# Fitting a minibinder to a muconolactone isomerase domain

How do you cover a greasy surface without stranding the charges around it? That is the problem at this site on a muconolactone isomerase domain-containing protein from a Chloroflexota bacterium, where largely hydrophobic strands run beside loops carrying arginine and aspartate. The structures here are all models, so every effect on binding is a prediction too.

Target: MMLFLVIATPQPARPSDVVVQRRKMWPWAQNILDLGHARSFYGRPGRGMAAVWDVEDNQMLHSYLNQQSEIMPANFQIFPMIDMDVDFVN

Starting binder: SAEVYEKLSEDEQNVVDAIVMALKDFREENGISKDNPKFQAAVAEVAKILADNAPEDFEALRAMSDEDKEALADYIISS

The two are predicted to dock like this:
Amino acid sequence: MMLFLVIATPQPARPSDVVVQRRKMWPWAQNILDLGHARSFYGRPGRGMAAVWDVEDNQMLHSYLNQQSEIMPANFQIFPMIDMDVDFVN
Amino acid sequence: SAEVYEKLSEDEQNVVDAIVMALKDFREENGISKDNPKFQAAVAEVAKILADNAPEDFEALRAMSDEDKEALADYIISS
Repeated sequence: MMLFLVIATPQPARPSDVVVQRRKMWPWAQNILDLGHARSFYGRPGRGMAAVWDVEDNQMLHSYLNQQSEIMPANFQIFPMIDMDVDFVN
Repeated sequence: SAEVYEKLSEDEQNVVDAIVMALKDFREENGISKDNPKFQAAVAEVAKILADNAPEDFEALRAMSDEDKEALADYIISS
């Protein structure tokens, strides 16, 4: 189990493309939540999102971010949260 | 610290709000105190990298001084 905070900031898109992107984004995100591979998704598709990912390894994370980018082009900033689970509990 | 947030555009505020909610849920699910020094250091890093790597149209984030980034981190922690 590896935890990552991922921030997605938008790339420019035509308004009609954003409508299609939004319609695809939430069913895709809900499936990932149902699988337990993400804990939360927040934000507005097309304007920016943040999510906490709970994945087996880096390869799984990057595969999911490639899928997200295919739905909605974005720039990603990735923050590993591995030690936070153990060291933050007091 | 609210001053730095209020200078952000609506789109910049939406990204910051998403980060606040994601980190709040993470803290609460894991019983992490806002005062935890590793958590505070992690938020400081998030604020710095967000501002340093903000998209071109996120002008207020891109213009942040080091002091602005610290204030942003404080805003995220306290929210």

This 79-residue helical minibinder meets the target mainly through helices 2 and 3. Replacements always refer to the binder, and each round is compared with the working design, the best one so far.

## Round 1: A22D and I49V

A22D with I49V is predicted to bind more weakly. Binder A22 rests against target Y42, while binder I49 touches target F79 and makes a backbone hydrogen bond to Q77. The variant cannot be placed reliably. Burying a carboxylate and trimming a hydrophobic contact could each be costly.

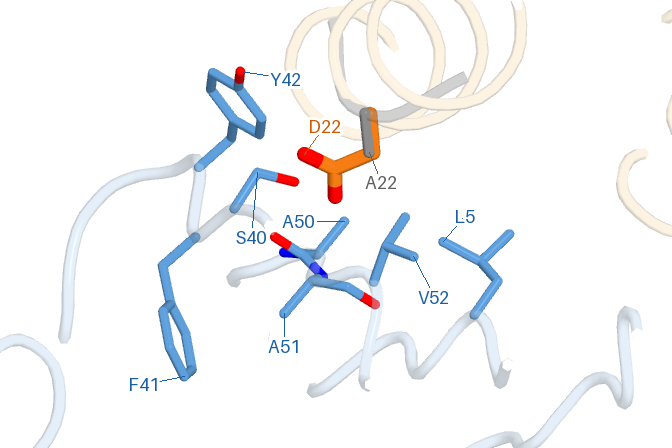
A22D laid onto the earlier pose near target L5, Y42 and V52, with the old side chain gray, the new one orange and target residues blue. Here and below, any dashes link polar atoms that lie close in one sampled model; only those that persist from model to model count as bonds in the text.

## Round 2: N14W

N14W is computed to be unfavorable. Binder N14 lies against target R44, and with tryptophan there the binding geometry becomes uncertain. The indole may be too bulky for this polar edge.

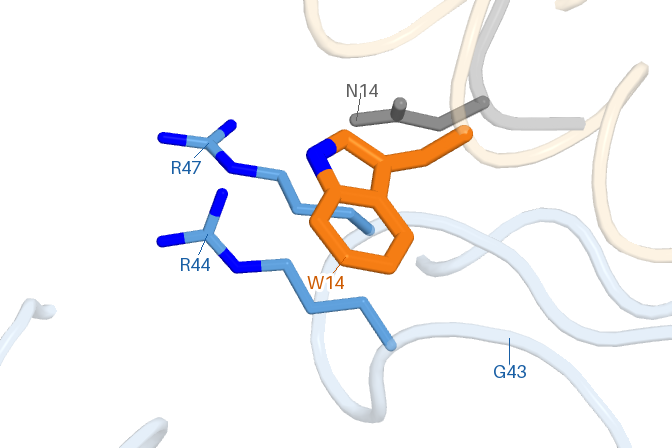
N14W near target G43, R44 and R47.

## Round 3: A22L and K38R

Together, A22L and K38R give weaker predicted binding. In helix 2, leucine extends alanine's Y42 contact to target L5, A50, A51 and V52. In helix 3, arginine keeps lysine's contacts with target D87 and F88 and adds salt bridges to D85 and D87. These apparent gains don't explain the result.

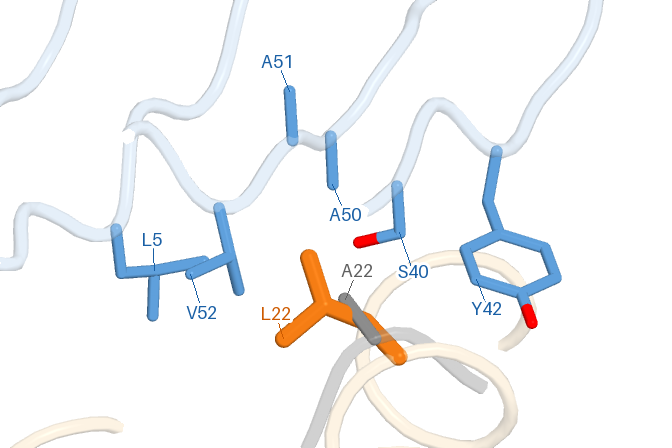
A22L among target L5, Y42, A50, A51 and V52.

## Round 4: L23N and N53E

The pair L23N and N53E is computed to be strongly unfavorable. Binder L23 sits against target L5, and binder N53 only grazes target Q77. No dependable binding mode emerges. A polar amide facing leucine is a plausible culprit, though the added charge could also matter.

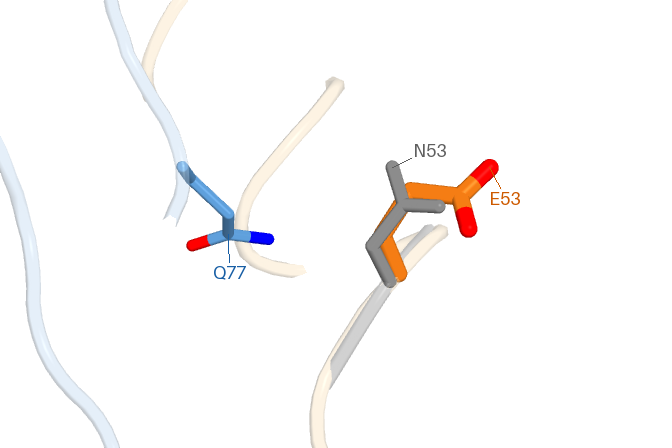
N53E laid onto the earlier pose beside target Q77.

## Round 5: A18M

With A18M, the binder is predicted to bind more weakly. Alanine touches target Y42 and A50, whereas methionine leaves Y42 and lies against G48, M49 and A50. The binder shifts, and its L50 and N53 pick up target F79 and Q77. I suspect the longer side chain pushes helix 2 out of a snug fit.

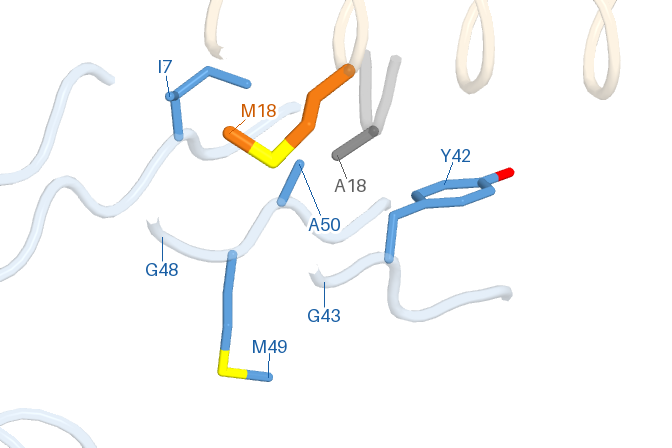
A18M near target Y42, G48, M49 and A50.

## Round 6: N14D and M21G

Combining N14D and M21G is computed to be unfavorable. The original residues touch target R44 and Y42 respectively, and the variant's placement is unclear. Aspartate should suit an arginine neighbor, but glycine removes a side chain and tends to loosen helices, so this says little about aspartate alone.

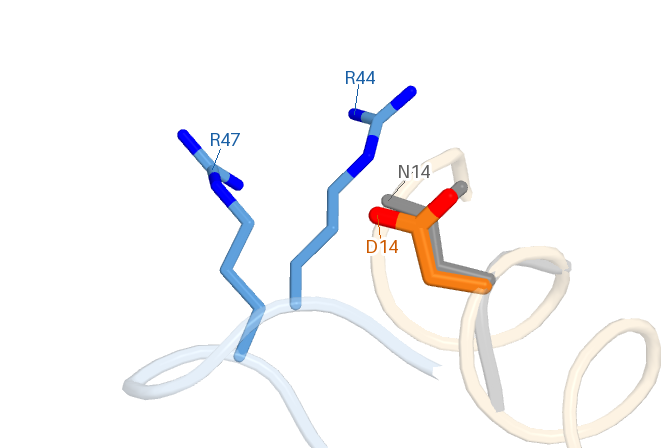
N14D laid onto the earlier pose near target R44 and R47.

## Round 7: A18V and A22L

A18V plus A22L is predicted to bind much more weakly. Both alanines face target Y42, and enlarging them leaves no trustworthy model of the complex. As in rounds 3 and 5, this side of helix 2 may have little room to spare.

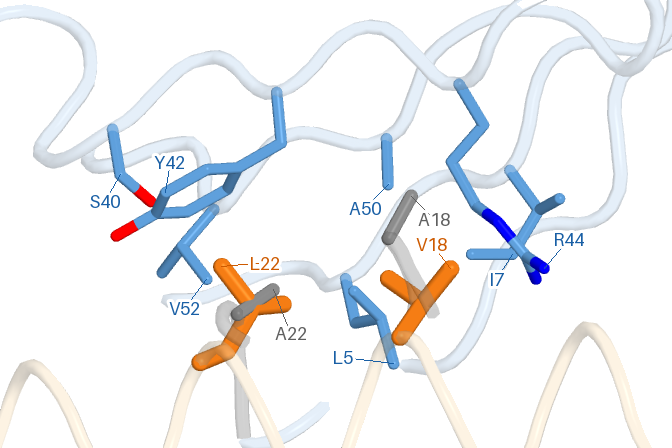
A18V and A22L near target L5, Y42, A50 and V52.

## Round 8: N30Y and F39R

For N30Y with F39R, the computed effect is very unfavorable. Binder N30 has no consistent partner, while binder F39 meets target F88. The variant's position is unresolved. Trading an aromatic contact for a charge may hurt, but tyrosine's share is unknown.

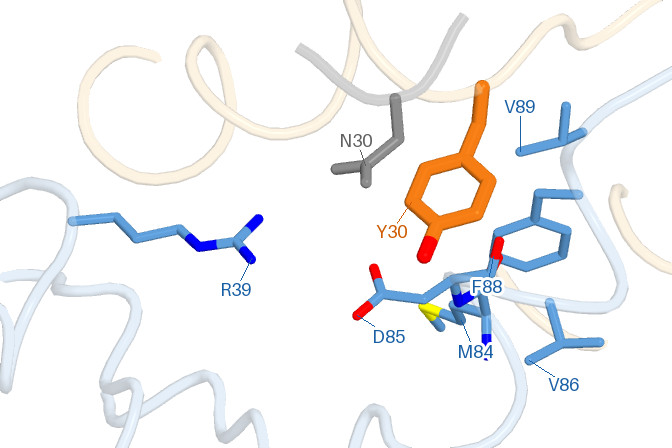
N30Y laid onto the earlier pose near target R39, M84 and F88.

## Round 9: N14E and E59K

The design carrying N14E and E59K is predicted to bind more tightly. Where asparagine simply touches target R44, glutamate forms salt bridges with R44 and R47. Position 59, in helix 4, makes no lasting target contact with either residue. Binder D25, N30 and F58 also gain contacts with target Y42, F88 and T9 respectively, while binder K38 loses F88.

Charge pairing is the likeliest explanation, although the replacements are not separated here. Both enter the working design.

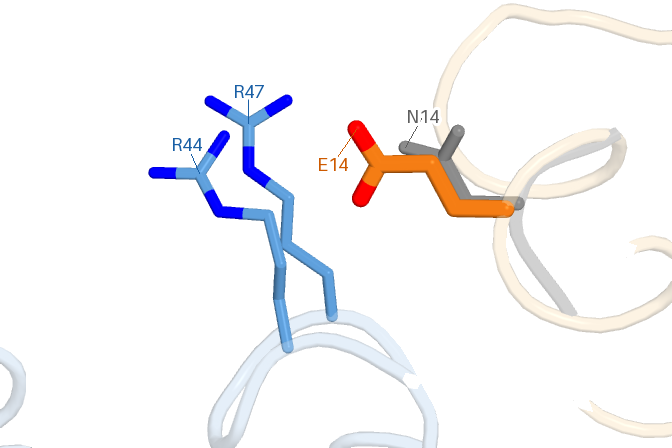
N14E beside target R44 and R47.

## Round 10: P55E and F58I

Much weaker binding is predicted for P55E with F58I. In the binder's loop after helix 3, P55 touches target T9, and F58 covers T9 and P10. The variant cannot be positioned with confidence. Losing proline's rigidity, the aromatic surface, or both could unsettle this loop.

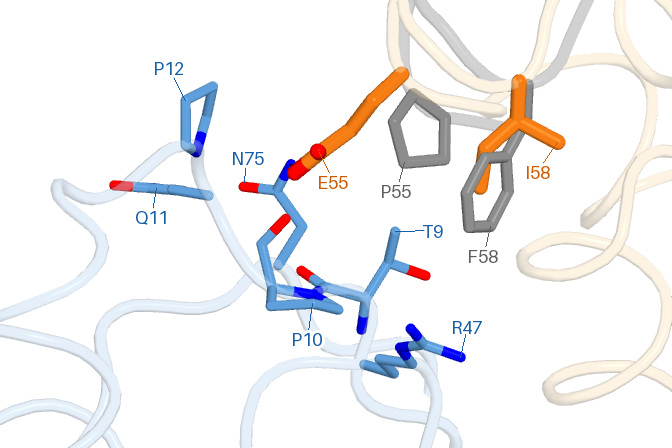
P55E and F58I near target T9, P10 and P12.

## Round 11: M21K

M21K is computed to be highly unfavorable. Methionine lies against the ring of target Y42, and with lysine no convincing arrangement appears. The two are similar in length, which suggests that charge is the trouble.

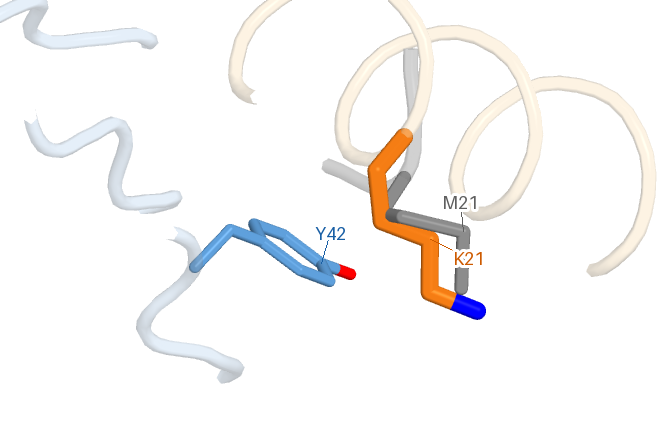
M21K beside target Y42.

## Round 12: E14R

The E14R variant is predicted to bind far more weakly. Glutamate's salt bridges give way to a positive charge close to target R44 and R47, and binder N30 loses target F88. Repulsion is the natural reading, and this single replacement shows that position 14 matters in its own right.

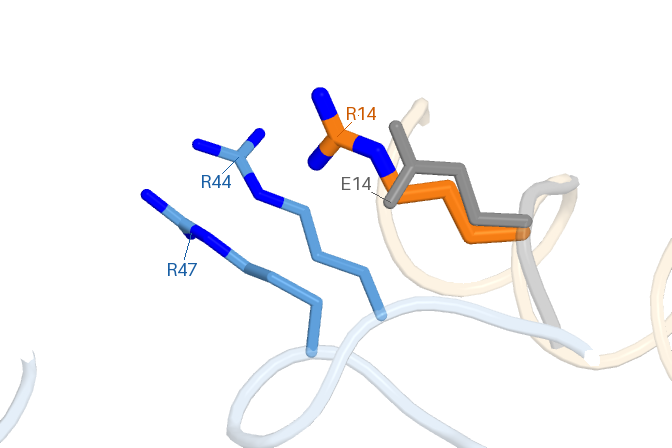
E14R near target R44 and R47.

## Round 13: E14N and L23I

E14N alongside L23I is computed to be unfavorable. The restored asparagine only brushes target R44 and R47, while isoleucine keeps leucine's contact with target L5. The missing salt bridges probably account for the loss, though isoleucine may contribute.

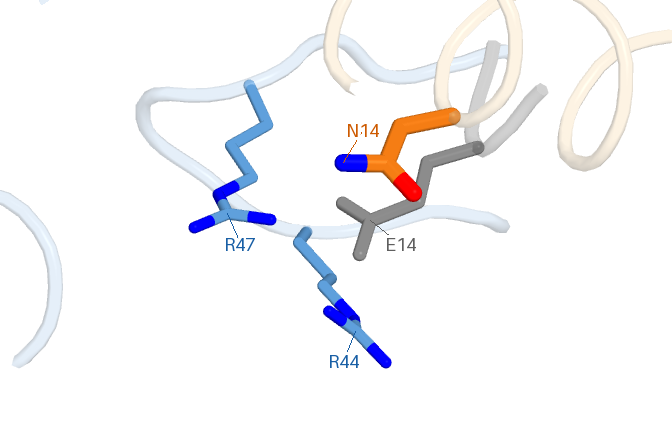
E14N near target R44 and R47.

## Round 14: A42F and V46I

Tighter binding is predicted for A42F with V46I, both in helix 3. Alanine touches only target M84, whereas phenylalanine also reaches L5, F79 and M81. Isoleucine keeps valine's contact with target F79 and adds L5.

Filling this hydrophobic patch seems to outweigh losing the contact between binder L23 and target L5 and the salt bridge between binder E14 and target R47. The credit belongs to the pair, and both join the working design.

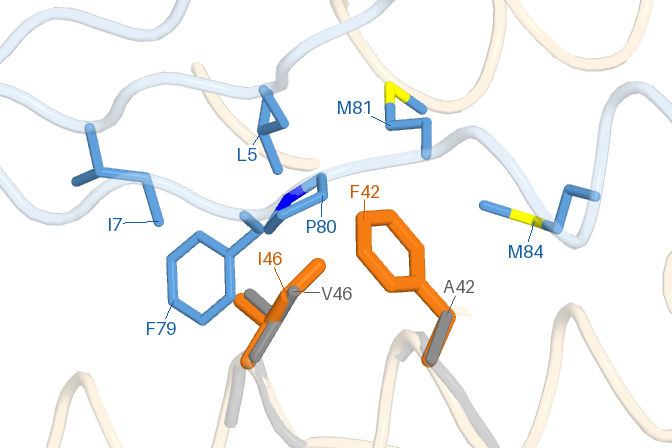
A42F and V46I among target L5, F79, M81 and M84.

## Round 15: M21R

M21R is predicted to bind much more weakly. Methionine's contact with target Y42 disappears, arginine finds no stable partner, and the binder adopts a different orientation. As with lysine, a positive charge seems a poor substitute for a nonpolar side chain here.

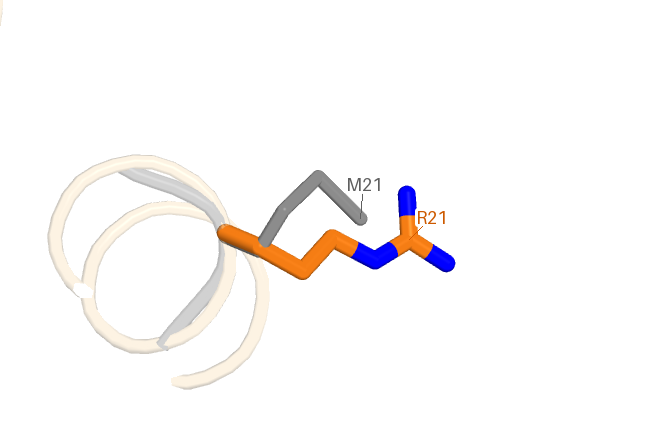
M21R with the old binder laid onto the new pose, where no target residue is close enough to draw.

## Round 16: V15L

V15L is computed to be favorable. Valine, in helix 2, touches target T9 and G48, while leucine keeps G48 and exchanges T9 for I7 and M49. Binder I49 gains target Q77, and binder A18 loses target M49 and A50. Leucine's reach to more hydrophobic partners probably helps, and it stays in the working design.

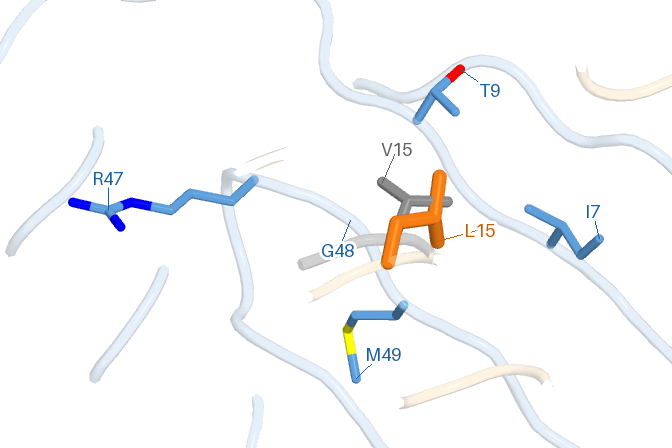
V15L near target I7, T9, G48 and M49.

## Round 17: L50K

The computed effect of L50K is strongly unfavorable. Leucine, in helix 3, only skims target I7, whereas lysine lies against I7 and Q77 and hydrogen-bonds to Q77. Binder F26 gains target F88, and binder I49 loses Q77. The contacts alone don't explain so large a drop, but partly burying a charge may cost more than the hydrogen bond returns.

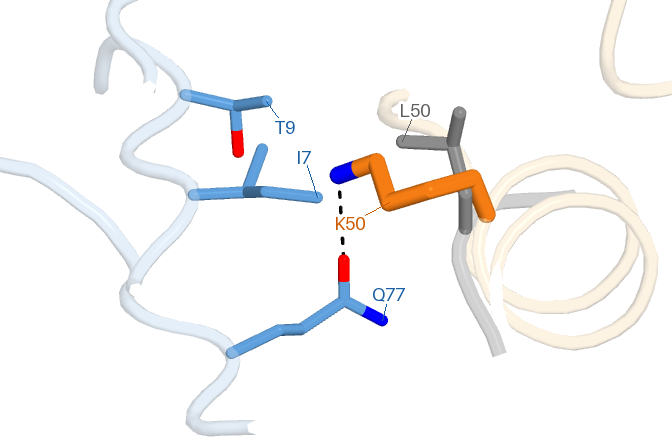
L50K near target I7, T9 and Q77.

## What this target wants

The best design comes from round 16 and carries N14E, V15L, A42F, V46I and E59K. It is predicted to bind much more tightly than the starting binder, with a confidently modeled interface.

Final binder: SAEVYEKLSEDEQELVDAIVMALKDFREENGISKDNPKFQAFVAEIAKILADNAPEDFKALRAMSDEDKEALADYIISS

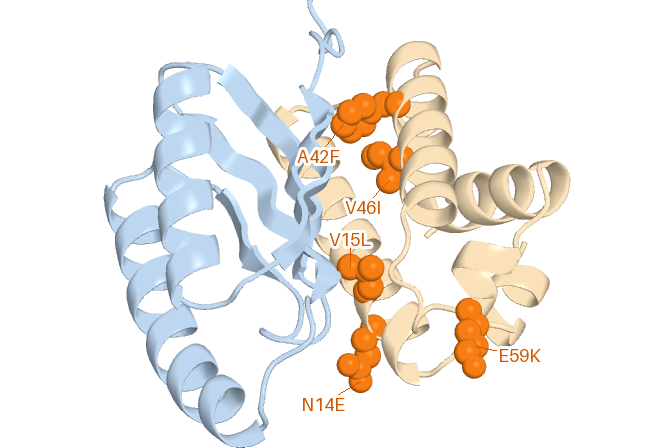
The final complex, with the target pale blue, the binder pale orange and side chains that differ from the start as orange spheres.

The predictions favor a hydrophobic center. Binder F26, F42, I46 and I49 cover the patch formed by target L3, L5, F79, M81 and M84, while binder L15 and I19 meet target I7. Around target Y42, they favor small residues at binder positions 18 and 22, methionine at 21 and a hydrogen bond from D25.

At the rim, acidic side chains suit the target's arginines: binder D11 pairs with R47, E14 with R44 and E29 with R39. The models argue against positive charge at binder positions 14, 21 and 50, and against extra bulk at 18. With less certainty, since those replacements come in pairs, they also discourage enlarging binder A22, putting polar residues in place of L23 or F39, and disturbing P55 and F58.